# Shaping a nanobody against FliW

A lone helix-borne phenylalanine stands out in a binding site otherwise built from strands and loops. The site belongs to the flagellar assembly factor FliW from Microbacteriaceae, and the binder is a 124-residue nanobody.

Target sequence: MNLTFIAPPPGFDPHTVFDLTTVEGAAGLYTLEDVDGADLRLFLVAPQLFVPDYSPELTTEHFAPLGAADASDVDVFVVASIEDGAPVVNLLAPILVNPSTLSATQVILDEKDWPLRAELIRPAA

Starting nanobody: QVQLVESGGGSVQAGGSLRLSCAASGSSLSNYNVAWFRQAPGKGREGVAVIYMGPQYADAVKGRFTISQDNAKNTLYLQMNSLKPEDTAMYYCAAYSLADIWRPPFSTDGIDYWGQGTQVTVSS

Folding the sequences together gives this model.
Amino acid sequence: MNLTFIAPPPGFDPHTVFDLTTVEGAAGLYTLEDVDGADLRLFLVAPQLFVPDYSPELTTEHFAPLGAADASDVDVFVVASIEDGAPVVNLLAPILVNPSTLSATQVILDEKDWPLRAELIRPAA
Amino acid sequence: QVQLVESGGGSVQAGGSLRLSCAASGSSLSNYNVAWFRQAPGKGREGVAVIYMGPQYADAVKGRFTISQDNAKNTLYLQMNSLKPEDTAMYYCAAYSLADIWRPPFSTDGIDYWGQGTQVTVSS
Repeated sequence: MNLTFIAPPPGFDPHTVFDLTTVEGAAGLYTLEDVDGADLRLFLVAPQLFVPDYSPELTTEHFAPLGAADASDVDVFVVASIEDGAPVVNLLAPILVNPSTLSATQVILDEKDWPLRAELIRPAA
Repeated sequence: QVQLVESGGGSVQAGGSLRLSCAASGSSLSNYNVAWFRQAPGKGREGVAVIYMGPQYADAVKGRFTISQDNAKNTLYLQMNSLKPEDTAMYYCAAYSLADIWRPPFSTDGIDYWGQGTQVTVSS
């Protein structure tokens, strides 16, 4: 899925165009890579599989710049990283995607208690 | 499906630098998490650096070694600066599935592919 960010994600200036791709063999895991081959890659997680208690409240200021009429028109992803040898996700700053417009943005939630670093819950084996 | 061949090892004085290369064939390295491991004589194989949701480094090499990947050349690199005698080891390139997010990054268990190794010797 080719996405256009409404502004470069933090750390990726000036790049705004990225490919969102599923990872084979790992449901809910994605890569986000710039289309120019500059070796800029993030891992994204669909949080409903790994952080079932995550329920961010999105506002019109979050989704309207993506051309969305309400929160149900956007998909939510969270950036994964490694902390102390374990995978964690940033629940404070999700990436929002409107699949109808192919636009994306990273937002910072106003809600208290969403951590910058949360452990993933491993799906049952 | 990927073959890994290391090069760039050799002998160097303490404080010197070396750059290791790992050329891949048969598949793109972008399809894997990729790493450098090392094994000193009489010791177990230990992790040095890995690209696993970004670069990760063993404490012993932080600030001195840099892992990088050139996908156009399908090659993994390890830039080793400020080398010390304790860095003397056989250095191995390794690759494993991107889907394997639950394995500790420096574990040798579950590595899908290993190279043959390149020797680095650091003299005082």

Every structure here is predicted, and every verdict on binding is computed from those structures rather than measured. Numbering runs sequentially along each chain, without an antibody scheme. Each variant makes one substitution in the current lead, the best design so far.

## Variant 1

Q: The binder's R103, in CDR3, makes no steady target contact. How does R103→F affect predicted binding strength?

A: It decreases, and no reliable pose emerges. The contacts do not explain this, though the arginine may support the loop's shape.

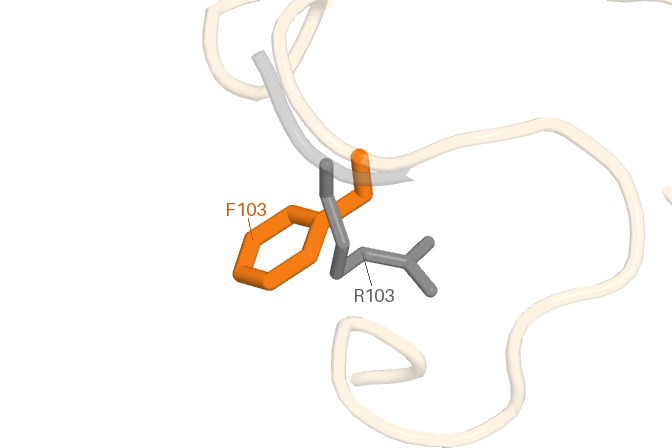
R103→F, with the old side chain gray and the new one orange; target residues, blue in these close-ups, are too distant to be drawn here. In every panel, a dashed line is a polar contact in that particular model; a bond that most other predictions lack is treated as absent in the text.

## Variant 2

Q: P105, in CDR3, rests on the target's G85. Does P105→T leave predicted binding better or worse?

A: Neither; it looks about equal, and the lead stays. Threonine only grazes G85, suggesting that this contact contributes little.

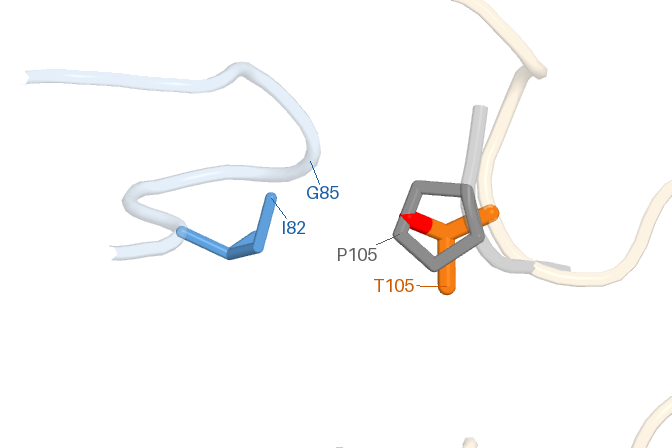
P105→T with target residues I82 and G85.

## Variant 3

Q: Y52, in CDR2, lies against the target's I82. True or false: Y52→F boosts predicted affinity?

A: True, and this variant becomes the current lead. Phenylalanine keeps the I82 contact. Elsewhere, the binder's I101 meets target L29, while its A99 loses target A26. Dropping the hydroxyl may suit the nonpolar isoleucine.

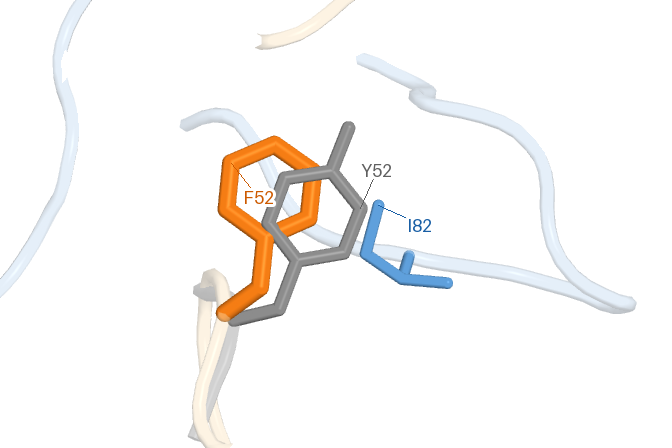
Y52→F with target residue I82.

## Variant 4

Q: M53, in CDR2, nestles against the target's F43, A80, S81 and I82. Is M53→L bad news for predicted binding?

A: Yes, so methionine stays. Leucine keeps the first three contacts but trades I82 for P87. A flexible, unbranched chain probably fits this patch better.

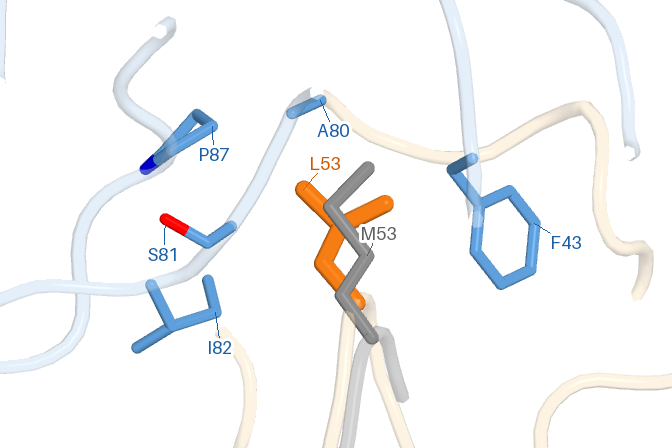
M53→L with target residues F43, A80, S81, I82 and P87.

## Variant 5

Q: W102, in CDR3, touches the target's F50, P87 and L120 through P123. What affinity change is expected for W102→E?

A: A large decrease, with no dependable pose. Glutamate likely cannot replace a broad aromatic ring among these mostly nonpolar residues, even with the target's R122 nearby.

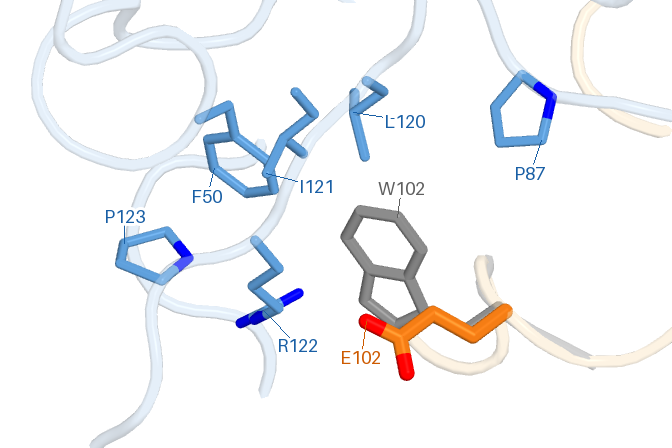
W102→E with target residues F50, P87 and L120 through P123.

## Variant 6

Q: Q56, in CDR2, leans on the target's I82. What does Q56→L do to predicted binding strength?

A: It is essentially unaffected, and the lead is unchanged. Leucine only brushes I82, so its extra hydrophobicity apparently goes unused.

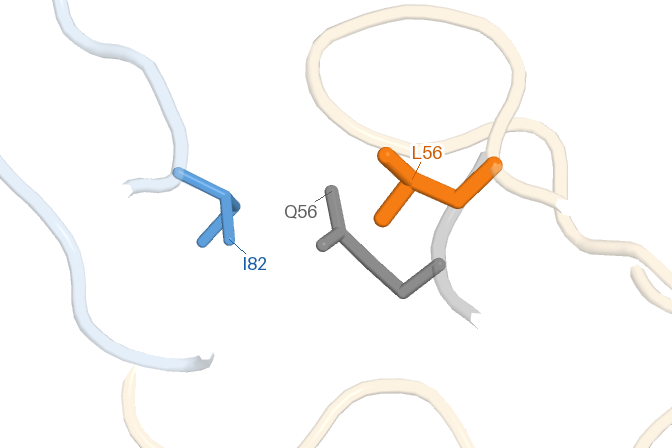
Q56→L with target residue I82.

## Variant 7

Q: The binder's W102 spans the target's F50, P87 and L120 through P123. Is predicted binding better or worse with W102→K?

A: Far worse, and the binder cannot be placed with confidence. Lysine is long but narrow, and its charged tip probably suits this patch poorly.

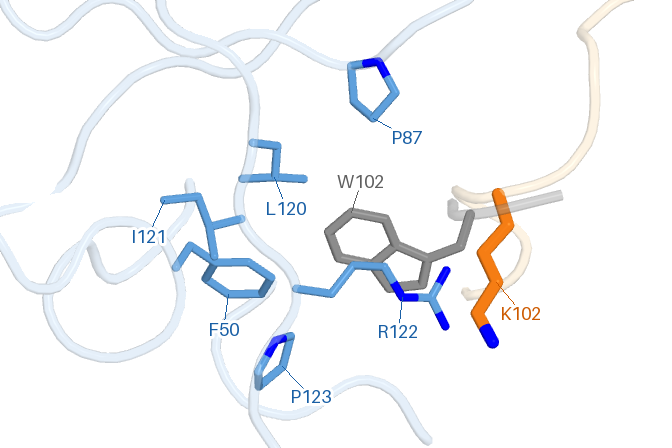
W102→K with target residues F50, P87 and L120 through P123.

## Variant 8

Q: N33, in CDR1, just grazes the target's F43. True or false: N33→L raises predicted affinity?

A: False; it falls sharply, leaving no trustworthy pose. So light a contact does not explain the loss. Asparagine may help organize the binder's own loops.

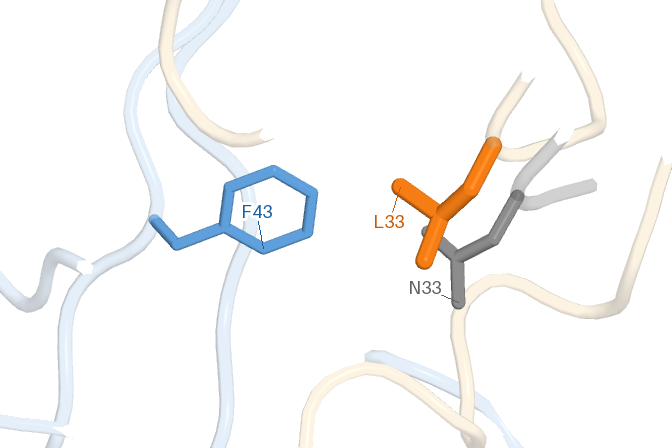
N33→L with target residue F43.

## Variant 9

Q: Would W102→I, replacing the CDR3 ring that meets the target's F50, P87 and L120 through P123, be bad news for predicted binding?

A: Yes, very bad, and the pose is uncertain. Isoleucine is nonpolar but much smaller, so hydrophobicity alone seems insufficient.

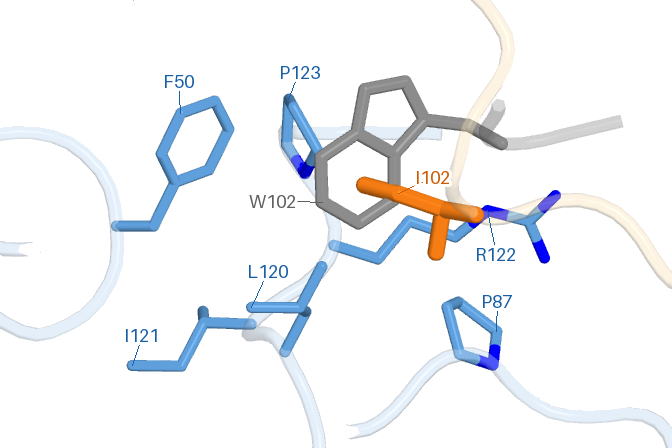
W102→I with target residues F50, P87 and L120 through P123.

## Variant 10

Q: What affinity change is expected for W102→D, at the same CDR3 contact with the target's F50, P87 and L120 through P123?

A: A large decrease, again without a convincing pose. Short, charged aspartate presumably leaves most of the patch uncovered.

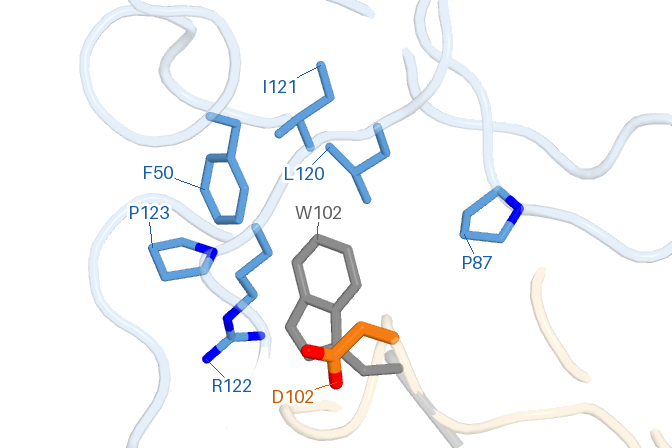
W102→D with target residues F50, P87 and L120 through P123.

## Variant 11

Q: S30, in CDR1, makes a backbone hydrogen bond to the target's R41. How does S30→D affect predicted binding strength?

A: It holds about steady, so the lead remains. Aspartate keeps the hydrogen bond and adds a salt bridge to R41, while the binder's A99 regains target A26. Repulsion from the target's nearby E33 may offset these gains.

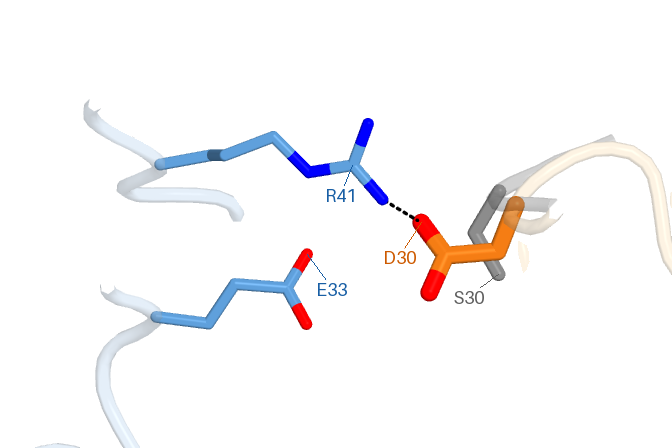
S30→D with target residues E33 and R41.

## Variant 12

Q: L98, in CDR3, sits against the target's F43. Does L98→R make predicted binding better or worse?

A: Far worse, with no reliable pose. Arginine probably brings too much bulk and charge to a nonpolar contact near the target's own R41.

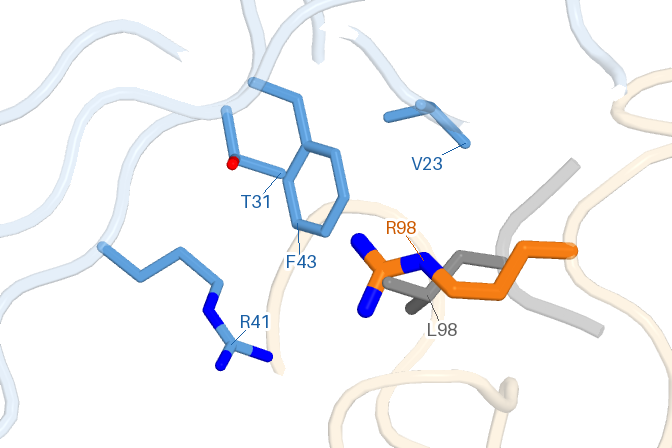
L98→R with target residues V23, T31, R41 and F43.

## Variant 13

Q: The binder's S30 hydrogen-bonds through the backbone to the target's R41. True or false: S30→K boosts predicted affinity?

A: False; it stays level, and the lead stands. The hydrogen bond survives, but lysine forms no salt bridge with the target's E33, so its charge seems to add little.

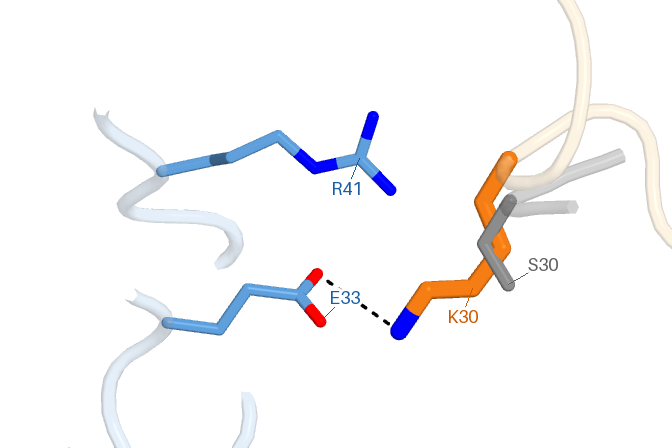
S30→K with target residues E33 and R41.

## Variant 14

Q: A99, in CDR3, lies against the target's G25. Is A99→L bad news for predicted binding?

A: Yes, the loss is large and the pose is in doubt. Alanine fits close to the target's loop, where leucine likely lacks room.

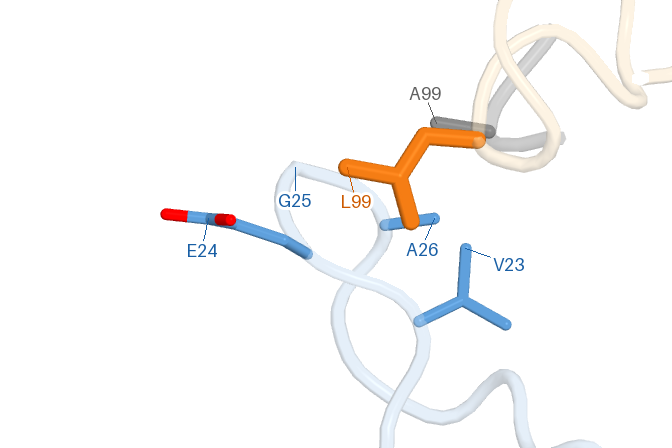
A99→L, laid onto the earlier design's pose, with target residues V23, E24, G25 and A26.

## Variant 15

Q: The binder's L98 contacts the target's F43. What affinity change is expected for L98→F?

A: A decrease, less severe than with arginine, though the pose is again unreliable. Both replacements are larger than leucine, which suggests that space is limited even for a nonpolar ring.

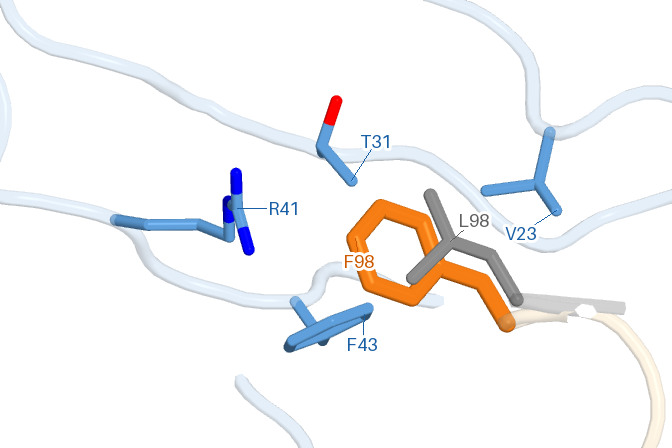
L98→F with target residues V23, T31, R41 and F43.

## Variant 16

Q: S30, in CDR1, has its backbone hydrogen bond to the target's R41. What does S30→R do to predicted binding strength?

A: It increases, making this the current lead. Arginine keeps the hydrogen bond and forms a salt bridge with target E33, despite the like charge of R41 nearby. The binder's A99 regains target A26, while its I101 loses target L29 and its W102 loses target I121. Arginine's long reach and broad tip may engage E33 as lysine did not, with a better balance of attraction and repulsion than aspartate managed.

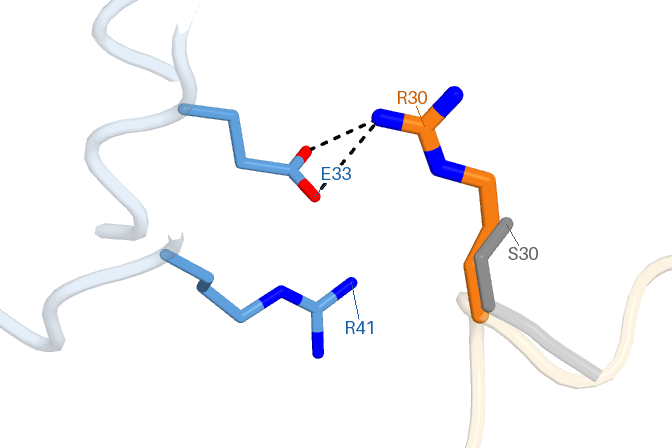
S30→R with target residues E33 and R41.

## Variant 17

Q: F52, in CDR2, rests on the target's I82. Does F52→L leave predicted binding better or worse?

A: Better, and it becomes the current lead, carrying R30 along. Leucine still meets I82, while the binder's L98 gains target V23 and its W102 recovers target I121. From tyrosine to phenylalanine to leucine, a smaller nonpolar side chain seems to let the binder settle more snugly.

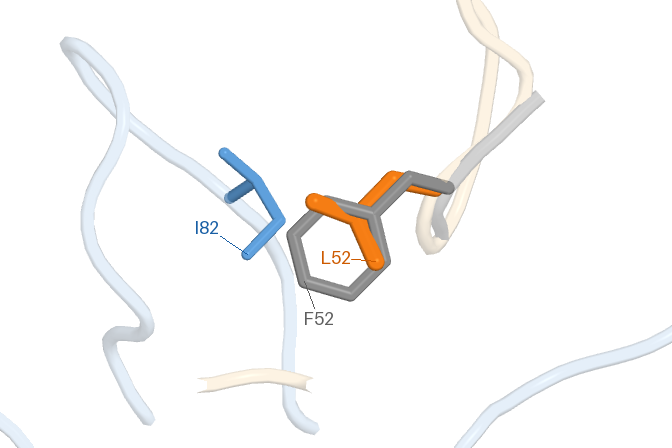
F52→L with target residue I82.

## Variant 18

Q: In the current lead, W102 of CDR3 covers the target's F50, P87 and L120 through P123. True or false: W102→K boosts predicted affinity in this setting?

A: False; it drops steeply. Lysine loses F50 and only skims the rest, and the binder's framework residue N71 loses its hydrogen bond to target D39. The gains elsewhere apparently cannot make up for the missing ring.

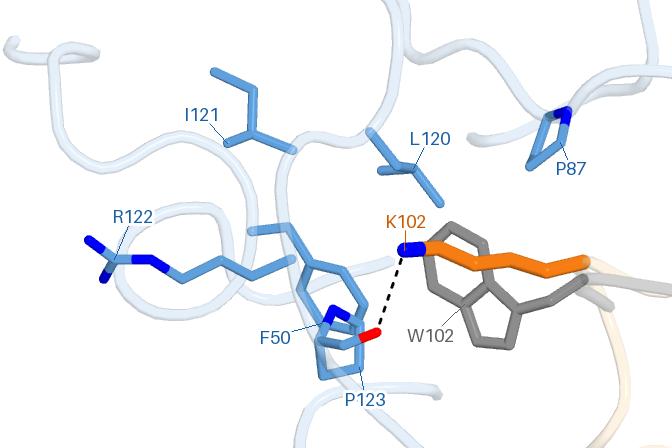
W102→K with target residues F50, P87 and L120 through P123.

## The final design

Variant 17 is the best overall, differing from the start by S30→R/Y52→L. Its predicted binding is far better than the starting nanobody's, although the modelled interface is only moderately confident.

Final sequence: QVQLVESGGGSVQAGGSLRLSCAASGSSLRNYNVAWFRQAPGKGREGVAVILMGPQYADAVKGRFTISQDNAKNTLYLQMNSLKPEDTAMYYCAAYSLADIWRPPFSTDGIDYWGQGTQVTVSS

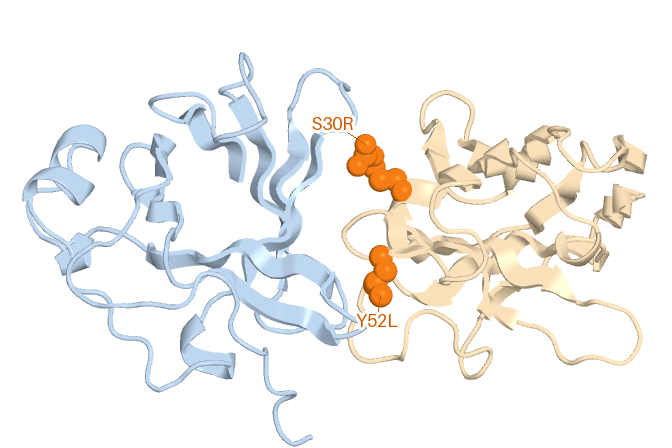
The final complex, with the target pale blue, the binder pale orange and the side chains that differ from the start as orange spheres.

## What this target wants

The predictions favor tryptophan at binder position 102, spread across the target's F50, P87 and L120 through P123. Acidic, basic and smaller nonpolar replacements all fare far worse. Around the target's F43 and I82, they favor well-fitted nonpolar side chains: leucine at binder positions 52 and 98, and methionine at 53. Binder position 99 does best kept small against the target's G25 and A26.

Among polar contacts, they favor arginine at binder position 30, bridging to the target's E33 while keeping the backbone hydrogen bond to R41. The binder's N71 also bonds to target D39, though no substitution tests it. Binder positions 56 and 105 tolerate the one change tried at each.

The predictions argue against extra bulk at binder positions 98 and 99, and against swapping its N33 or R103 for hydrophobic residues, however little those two touch the target.